The starting design is an antibody Fv that finds no well-defined position on its target, a bAvd-like domain-containing protein from Eubacteriales. All structures and binding effects here are inferred by computation, not observed in experiments.

Target sequence: MQQEKFKVIGYIRNLINNVDKNLENFPKKDIEIKNRIRNSSYDLLELAYEANTTEDDGIKISIINKCIAKAKIIDFLVNLSYEKQIINNKRYIKFGESIDEIIKYLVGWKKSIKNQ

Starting design: VH: QVQLVQSGAEVKKPGSSVKVSCKASGGTFSFFSISWVRQAPGQGLEWMGWILAVDGTTNYAQKFQGRVIITADESSNTAYMELNSLKSEDTAVYYCAKFMRIRYDSSGPTSSVAWGIWGQGTMVTVSS VL: DIVLTQTPLSLPVSLGDQASISCRSSQSDLDDDDFILRHWYLQKPGQSPKLLIYKASNRFSGVPDRFSGSGSGTDFTLKISRVEAEDLGVYFCSQLGDDPIETFGAGTKLELK

Predicted starting complex, target first:
């Protein structure tokens, strides 16, 4: 239980750092994609902290589901950035691995609550 | 499931041109990256170039620069490779391949990319 | 100019043998400035190449566990623990960087003695 939420918060913080470092040089016409990735990554961390401080298990699970949805929109925007050739193979793979780890541990966190 | 189906075998004379088609089914073609690779009889694989279907951006191997033209037609979900000024050395099987994202955990959390979806190949024979 | 050198070019085996195929790249993957993916393909007679191992050591979907990949730096290796008849064909190593341009080795023909 505590290991999953500790790991997921760490992976989200690492995603934010990678977004700040590696999402440079977006074309002006596509800058909204960059902004949405960045803002969504901040929202994801906020939701994860909210889930962590929530005592009611039903509400906590609902917030974790919102985390998963937010991670999925970040994944979509990263995929869109790659298909437009804004980011290269390295950045695409790095972000994909980061997002996959986040979703994996979010699902594990939710499962641990349902199991007690 | 994405599939790539190529046009049929061709026999050509030296000095002529060939245009091989690669029709995609499944997925969203405008997001596809399509590579062309050839294989002469008894030899290895030789990368020729690639195209990004969304805007027609191409990259050609230096060996083929000036002789190869790669295009994509979104309305038919088809990529084309045209090779001009054919020589007997151009006798080969020509493959198209699609770039793909690999995201699954068979031996750990991994993400990758590869030219992992291949057409069946098109034999082009250049002879007098 | 990236060059992939495969050894051996021909590998005669008996069914049930272990097989080992080596690939040497002119470019090391240990340089922090370089992003490099290394793949293995199998081309069975009369067929197109099929992805076998991706990112040096990961088996692609449906690939039996008798296949394993390893290596870093300039050298990477494909091993088959027990060769079966369906494994016969030509094995290609490849390298892919930040660009979608892929470089191939010359191939290793795995064939019966």
């Amino acid at each position: 239980m505590q290991q999953e939420k500790f790991k997921v918060i760490g992976y989200i913080r690492n995603l934010i750092n990678n977004v700040d470092k590696n999402l440079e040089n977006f074309p002006k016409k596509d800058i909204e994609i960059k902004n949405r990735i960045r803002n969504s990554s901040y929202d994801l961390l906020e939701l994860a902290y909210e889930a962590n401080t929530t005592e009611d298990d039903g509400i906590k699970i609902s917030i974790i589901n919102k985390c998963i949805a937010k991670a999925k929109i970040i994944d979509f925007l990263v995929n869109l950035s790659y298909e437009k050739q804004i980011i290269n193979n390295k950045r695409y793979i790095k972000f994909g691995e980061s997002i996959d780890e986040i979703i994996k541990y979010l699902v594990g966190w939710k499962k641990s609550i349902k199991n007690q | 499931q994405v599939q790539l189906v190529q046009s049929g075998a061709e026999v050509k004379k030296p000095g002529s041109s060939v245009k091989v088609s690669c029709k995609a089914s499944g997925g969203t073609f405008s997001f596809f990256s399509i590579s062309w690779v050839r294989q002469a009889p008894g030899q290895g694989l030789e990368w020729m170039g690639w195209i990004l279907a969304v805007d027609g951006t191409t990259n050609y191997a230096q060996k083929f620069q000036g002789r190869v033209i790669i295009t994509a037609d979104e309305s038919s979900n088809t990529a084309y490779m045209e090779l001009n000024s054919l020589k007997s050395e151009d006798t080969a099987v020509y493959y198209c391949a699609k770039f793909m994202r690999i995201r699954y955990d068979s031996s750990g959390p991994t993400s990758s990319v590869a030219w992992g979806i291949w057409g069946q190949g098109t034999m082009v024979t250049v002879s007098s | 100019d990236i060059v992939l050198t495969q050894t051996p070019l021909s590998l005669p085996v008996s069914l049930g043998d272990q097989a080992s195929i080596s690939c040497r790249s002119s470019q090391s993957d240990l340089d922090d400035d370089d992003f490099i993916l290394r793949h293995w393909y199998l081309q069975k007679p009369g067929q197109s190449p099929k992805l076998l191992i991706y990112k040096a050591s990961n088996r692609f979907s449906g690939v039996p566990d008798r296949f394993s990949g390893s290596g870093s730096g300039t050298d990477f290796t494909l091993k088959i623990s027990r060769v079966e008849a369906e494994d016969l064909g030509v094995y290609f190593c490849s390298q892919l960087g930040d660009d979608p341009i892929e470089t191939f080795g010359a191939g290793t023909k795995l064939e019966l003695k």

The prefixes H: and L: mark the antibody's heavy and light chains, and unprefixed residues belong to the target. Numbering runs sequentially along each chain. Each variant is compared with its parent sequence, the best design so far.

## Variant 1: L:D98E

L:D98E lengthens an acidic side chain in CDR-L3, whose original contacts cannot be assigned. Relative to the parent sequence, predicted binding improves. L:E98 hydrogen-bonds to N89 through its backbone and rests against K90, so the extra methylene may help the loop settle there. The mutation is kept.

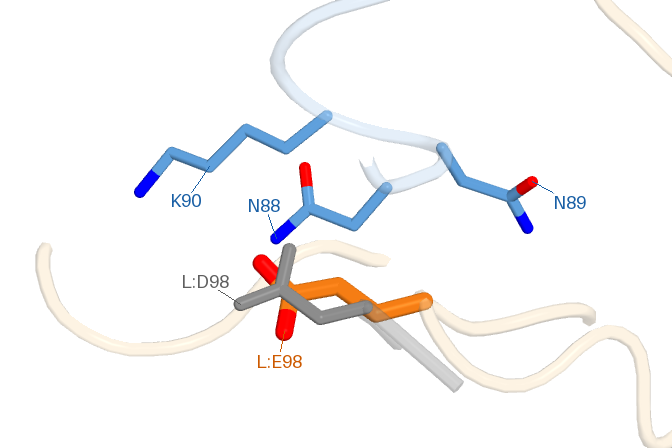
L:D98E beside N88, N89 and K90, with the old side chain gray, the new one orange and target residues blue. In every panel, a dashed line is a polar contact in that particular model; a bond that most other predictions lack is treated as absent in the text.

## Variant 2: H:F31I

H:F31I replaces a CDR-H1 ring that lies against L80 and E83. Predicted affinity stands about level with the parent's. Isoleucine makes no lasting target contact, suggesting that the ring contributes little. The parent sequence stays.

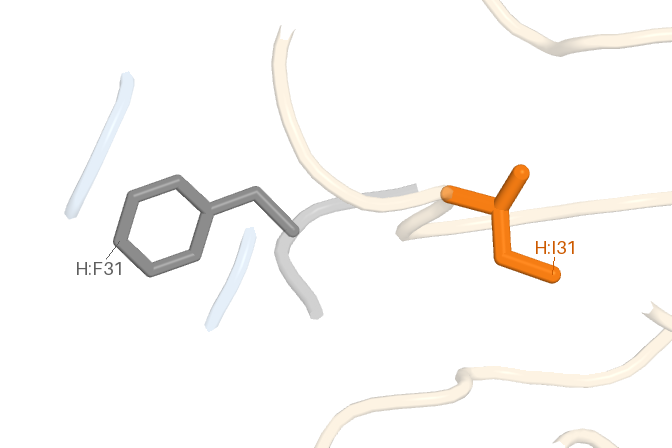
H:F31I, with the old binder laid onto the new pose and no target residue near enough to draw.

## Variant 3: H:V113P

H:V113P changes a CDR-H3 valine nestled against Y92 and I93. The predicted consequence is greatly weakened binding, and no reliable pose remains. Proline lacks an amide hydrogen and restricts the backbone, so it may distort the loop.

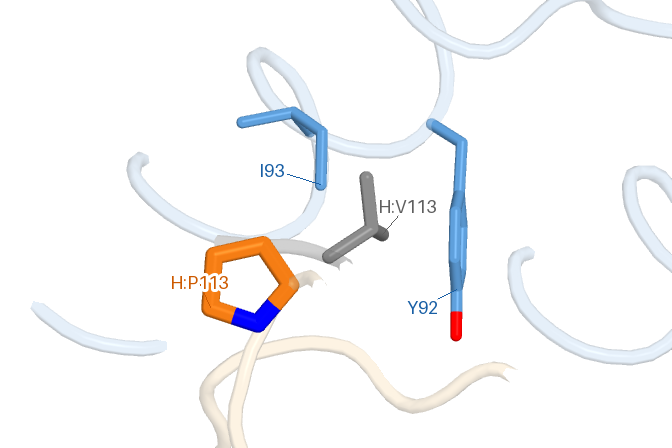
H:V113P beside Y92 and I93.

## Variant 4: H:R101H/H:S111H

Two CDR-H3 residues become histidine. H:R101 forms a salt bridge with D75 and leans on Y92, while H:S111 touches E97 and hydrogen-bonds to D100. In summary, the prediction is a setback, and the antibody's placement becomes uncertain. Shorter and mostly neutral, histidine probably substitutes poorly for arginine, although either mutation could be responsible.

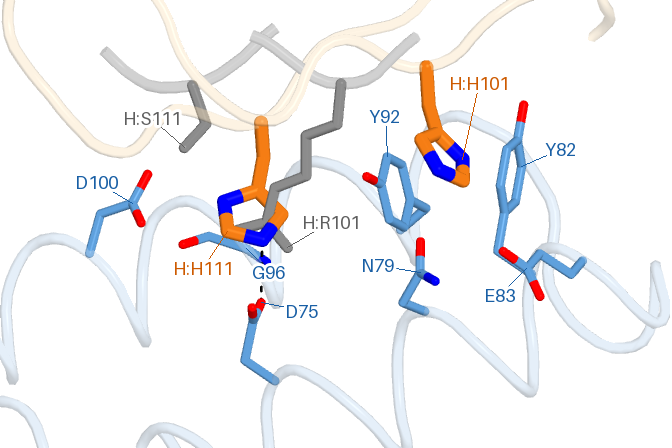
H:R101H/H:S111H among target residues including D75, Y92 and D100.

## Variant 5: H:L52K/H:S111I

H:L52K alters a CDR-H2 leucine touching Q85, and H:S111I removes the hydroxyl that bonds to D100. With both included, the antibody is expected to outbind its parent.

H:K52 still touches Q85, while H:I111 spreads across Y92, I93, G96 and E97. Nearby, H:R101 moves its salt bridge from D75 to E83 and gains contact with Y82, and H:V113 leaves I93. Isoleucine plausibly covers the helix surface left open by G96, which has no side chain, but neither mutation is tested alone. Both are carried forward.

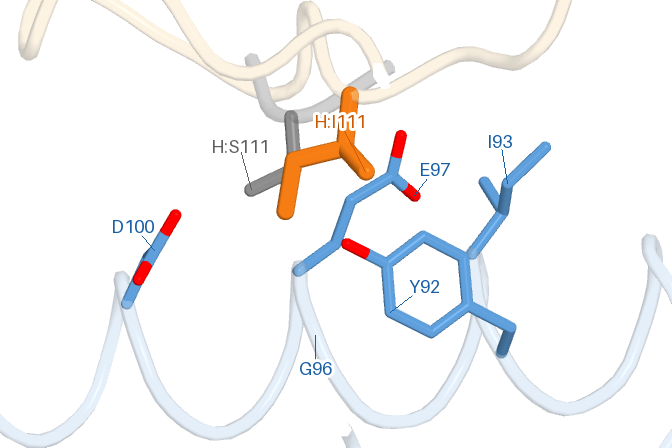
H:S111I with Y92, I93, G96, E97 and D100.

## Variant 6: L:F35Y

L:F35Y adds a hydroxyl to a CDR-L1 ring seated on N89, K90 and I93. Relative to the parent sequence, modelled binding deteriorates sharply. Tyrosine keeps K90 and reaches K94 but loses N89 and I93. Burying a hydroxyl without a partner is costly, which may drive the ring from its seat.

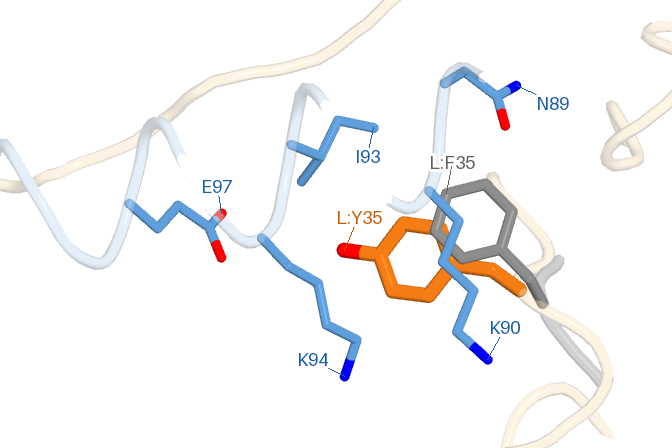
L:F35Y with N89, K90, I93, K94 and E97.

## Variant 7: L:F35Y/L:L96S

The same mutation of the ring on N89, K90 and I93 now comes with L:L96S, at a CDR-L3 leucine that grazes N89. Predicted affinity stands far below the parent's, with no dependable pose. Serine does not rescue the tyrosine, and its own effect is unresolved.

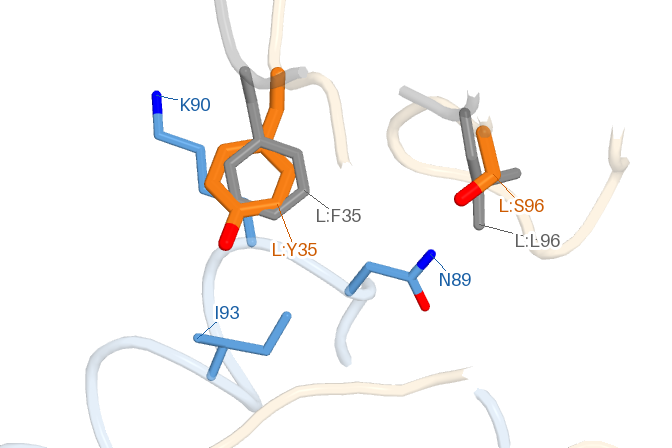
L:F35Y/L:L96S near N89, K90 and I93.

## Variant 8: H:R101P

H:R101P removes the arginine that now pairs with E83 and lies along Y82 and Y92. The computed consequence is weakened binding. Proline retains only Y92, so the lost salt bridge and packing are likely causes, perhaps along with backbone strain.

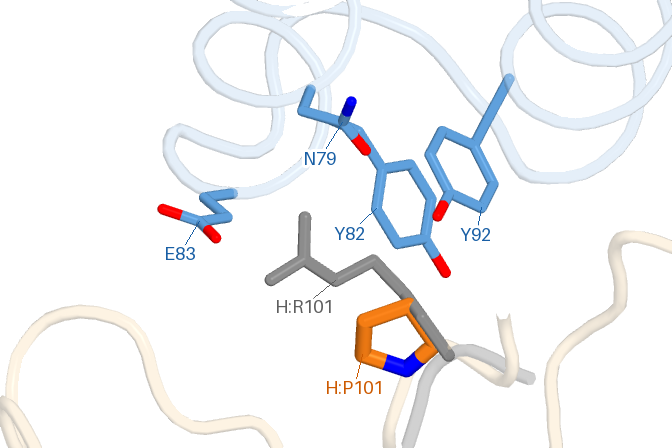
H:R101P with N79, Y82, E83 and Y92.

## Variant 9: H:F31T/H:F99T

Threonine replaces both H:F31, which touches E83, and H:F99 of CDR-H3, which contacts Y82 and N89. Overall, the prediction is a roughly neutral change. H:T31 meets E83 and K84, H:T99 only brushes Y82, and L:D99 gains a backbone hydrogen bond to N89. Neither ring seems essential, though the new contacts may offset a loss. The parent sequence stays.

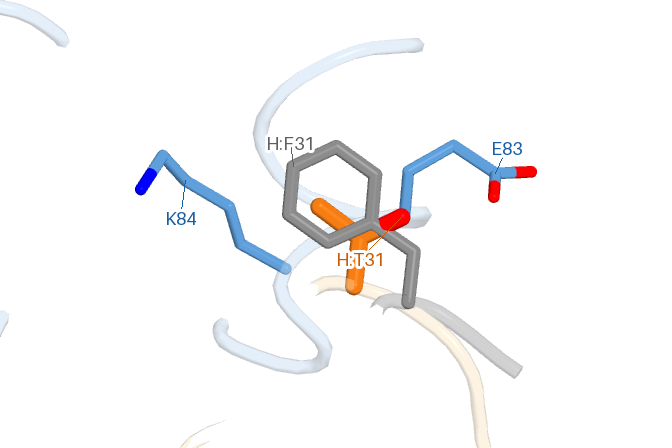
H:F31T beside E83 and K84.

## Variant 10: H:R101I/H:R103L

Two CDR-H3 arginines become hydrophobic residues. H:R101 pairs with E83 and contacts Y82 and Y92, while H:R103 bridges to D75 and D100. As long as it carries both mutations, the antibody is expected to bind far more weakly than its parent. No convincing pose emerges, probably because neither replacement can complement the acidic surface.

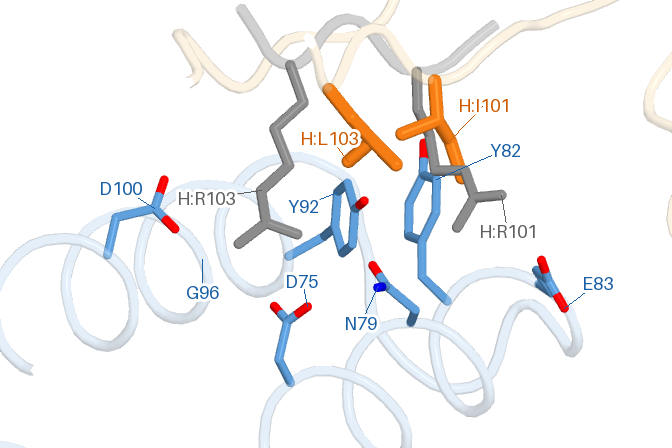
H:R101I/H:R103L among target residues including D75, E83, Y92 and D100.

## Variant 11: H:Y104K

H:Y104K replaces a CDR-H3 tyrosine with no persistent target contact. Relative to the parent sequence, predicted binding improves greatly.

The lysine has no steady partner either. Elsewhere, hydrogen bonds form from H:K52 to Q85 and from H:R101 to Y92, and H:P109 settles onto G96. Meanwhile, H:F31 and H:R101 lose their packing against E83, and H:R103 loses its bridge to D75. Direct contacts do not explain the gain; a changed loop shape or longer-range attraction to the acidic surface might. The mutation is kept.

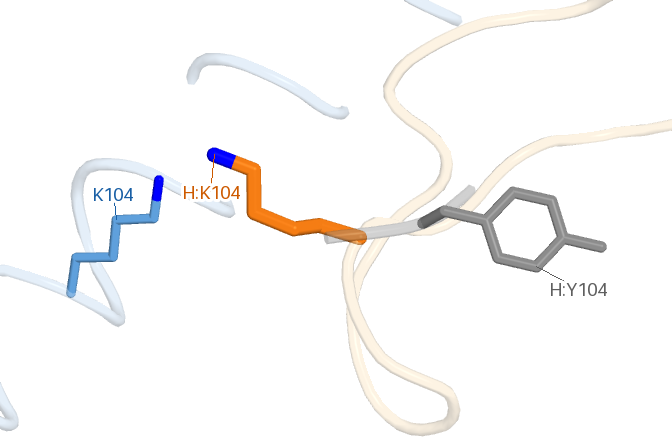
H:Y104K with the target's own K104.

## Variant 12: H:G108K/H:I111R

These mutations add positive charge to CDR-H3, where H:G108 skims D75 and H:I111 now rests on E97 and D100. Computed affinity stands below the parent's.

H:K108 finds no stable partner, whereas H:R111 bridges to D75 and D100 and hydrogen-bonds with G96 and E97. The pose shifts, adding other polar contacts but undoing those gained with H:Y104K. That rearrangement, or the loss of glycine's flexibility, may outweigh the new salt bridges.

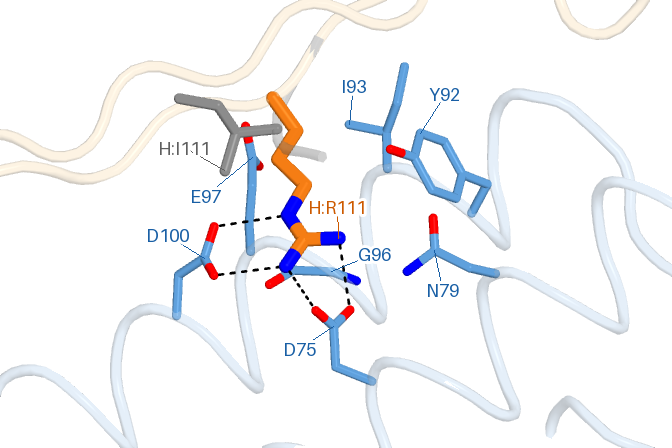
H:I111R among target residues including D75, G96, E97 and D100.

## Variant 13: H:K104D/H:T110W

H:K104D reverses the charge of the partnerless lysine, and H:T110W enlarges a CDR-H3 threonine that touches and hydrogen-bonds to Y92. The predicted consequence is much weaker binding. H:D104 also lacks a steady contact, and H:W110 merely grazes E97. Despite some gains elsewhere, H:R101 loses its hydrogen bond to Y92, and H:P109 leaves G96 and I99. Excess bulk, repulsion from the acidic surface, or both may be responsible.

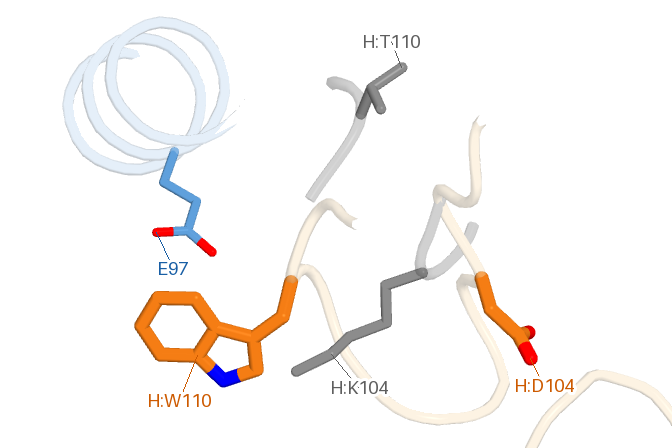
H:K104D/H:T110W with E97, the old binder laid onto the new pose.

## Variant 14: H:T110E/L:P100T

H:T110E changes the same threonine on Y92, and L:P100T replaces a CDR-L3 proline in slight contact with N89. In sum, this is a predicted setback. H:E110 hydrogen-bonds to N79 and Y92 but sits near the like-charged D75, while L:T100 still only brushes N89. Hydrogen bonds from H:R101 to Y92 and from L:E98 to N89 are lost. Repulsion is a plausible cause, though the light-chain mutation may contribute.

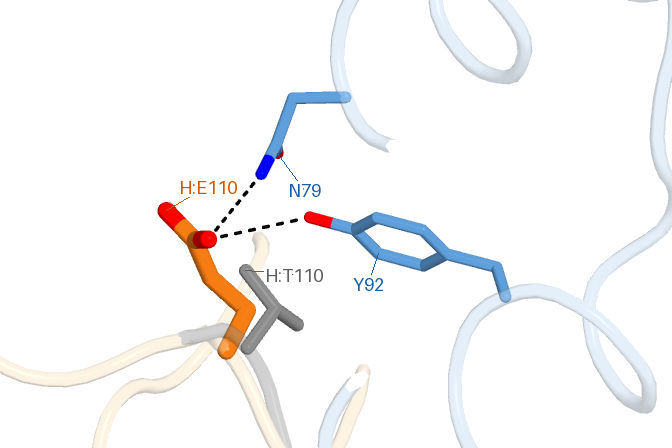
H:T110E beside N79 and Y92.

## What the predictions favor

The best design is variant 11, carrying H:L52K/H:Y104K/H:S111I/L:D98E. It has a confidently modelled interface and is predicted to bind far better than the starting design.

Final design: VH: QVQLVQSGAEVKKPGSSVKVSCKASGGTFSFFSISWVRQAPGQGLEWMGWIKAVDGTTNYAQKFQGRVIITADESSNTAYMELNSLKSEDTAVYYCAKFMRIRKDSSGPTISVAWGIWGQGTMVTVSS VL: DIVLTQTPLSLPVSLGDQASISCRSSQSDLDDDDFILRHWYLQKPGQSPKLLIYKASNRFSGVPDRFSGSGSGTDFTLKISRVEAEDLGVYFCSQLGEDPIETFGAGTKLELK

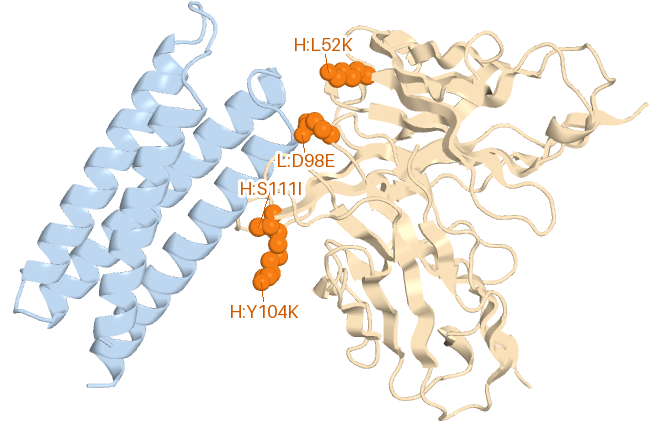
The final complex, with the target pale blue, the antibody pale orange and side chains that differ from the start as orange spheres.

On this largely helical site, the predictions favor a CDR-H3 that combines positive charge with compact packing. Arginine at H:101 reaches E83, Y82 and Y92, and a small hydroxyl side chain at H:110 also bonds to Y92. Nonpolar H:P109, H:I111 and H:V113 cover the helix from I93 to D100. Lysine is favored at H:104 despite lacking a steady contact, and H:K52 in CDR-H2 bonds to Q85.

In the light chain, the predictions favor glutamate at L:98 against N88, N89 and K90, and phenylalanine at L:35 against N89, K90 and I93. The backbones of L:D32 and L:D33 hold K90, while L:K55 pairs with E97.

H:31 and H:99 appear tolerant of change. The predictions argue against proline at H:101 or H:113 and tyrosine at L:35. Less certainly, because the evidence comes from paired mutations, they disfavor removing the CDR-H3 arginines, placing acid at H:104, placing bulk or acid at H:110, and adding long cationic side chains at H:108 and H:111.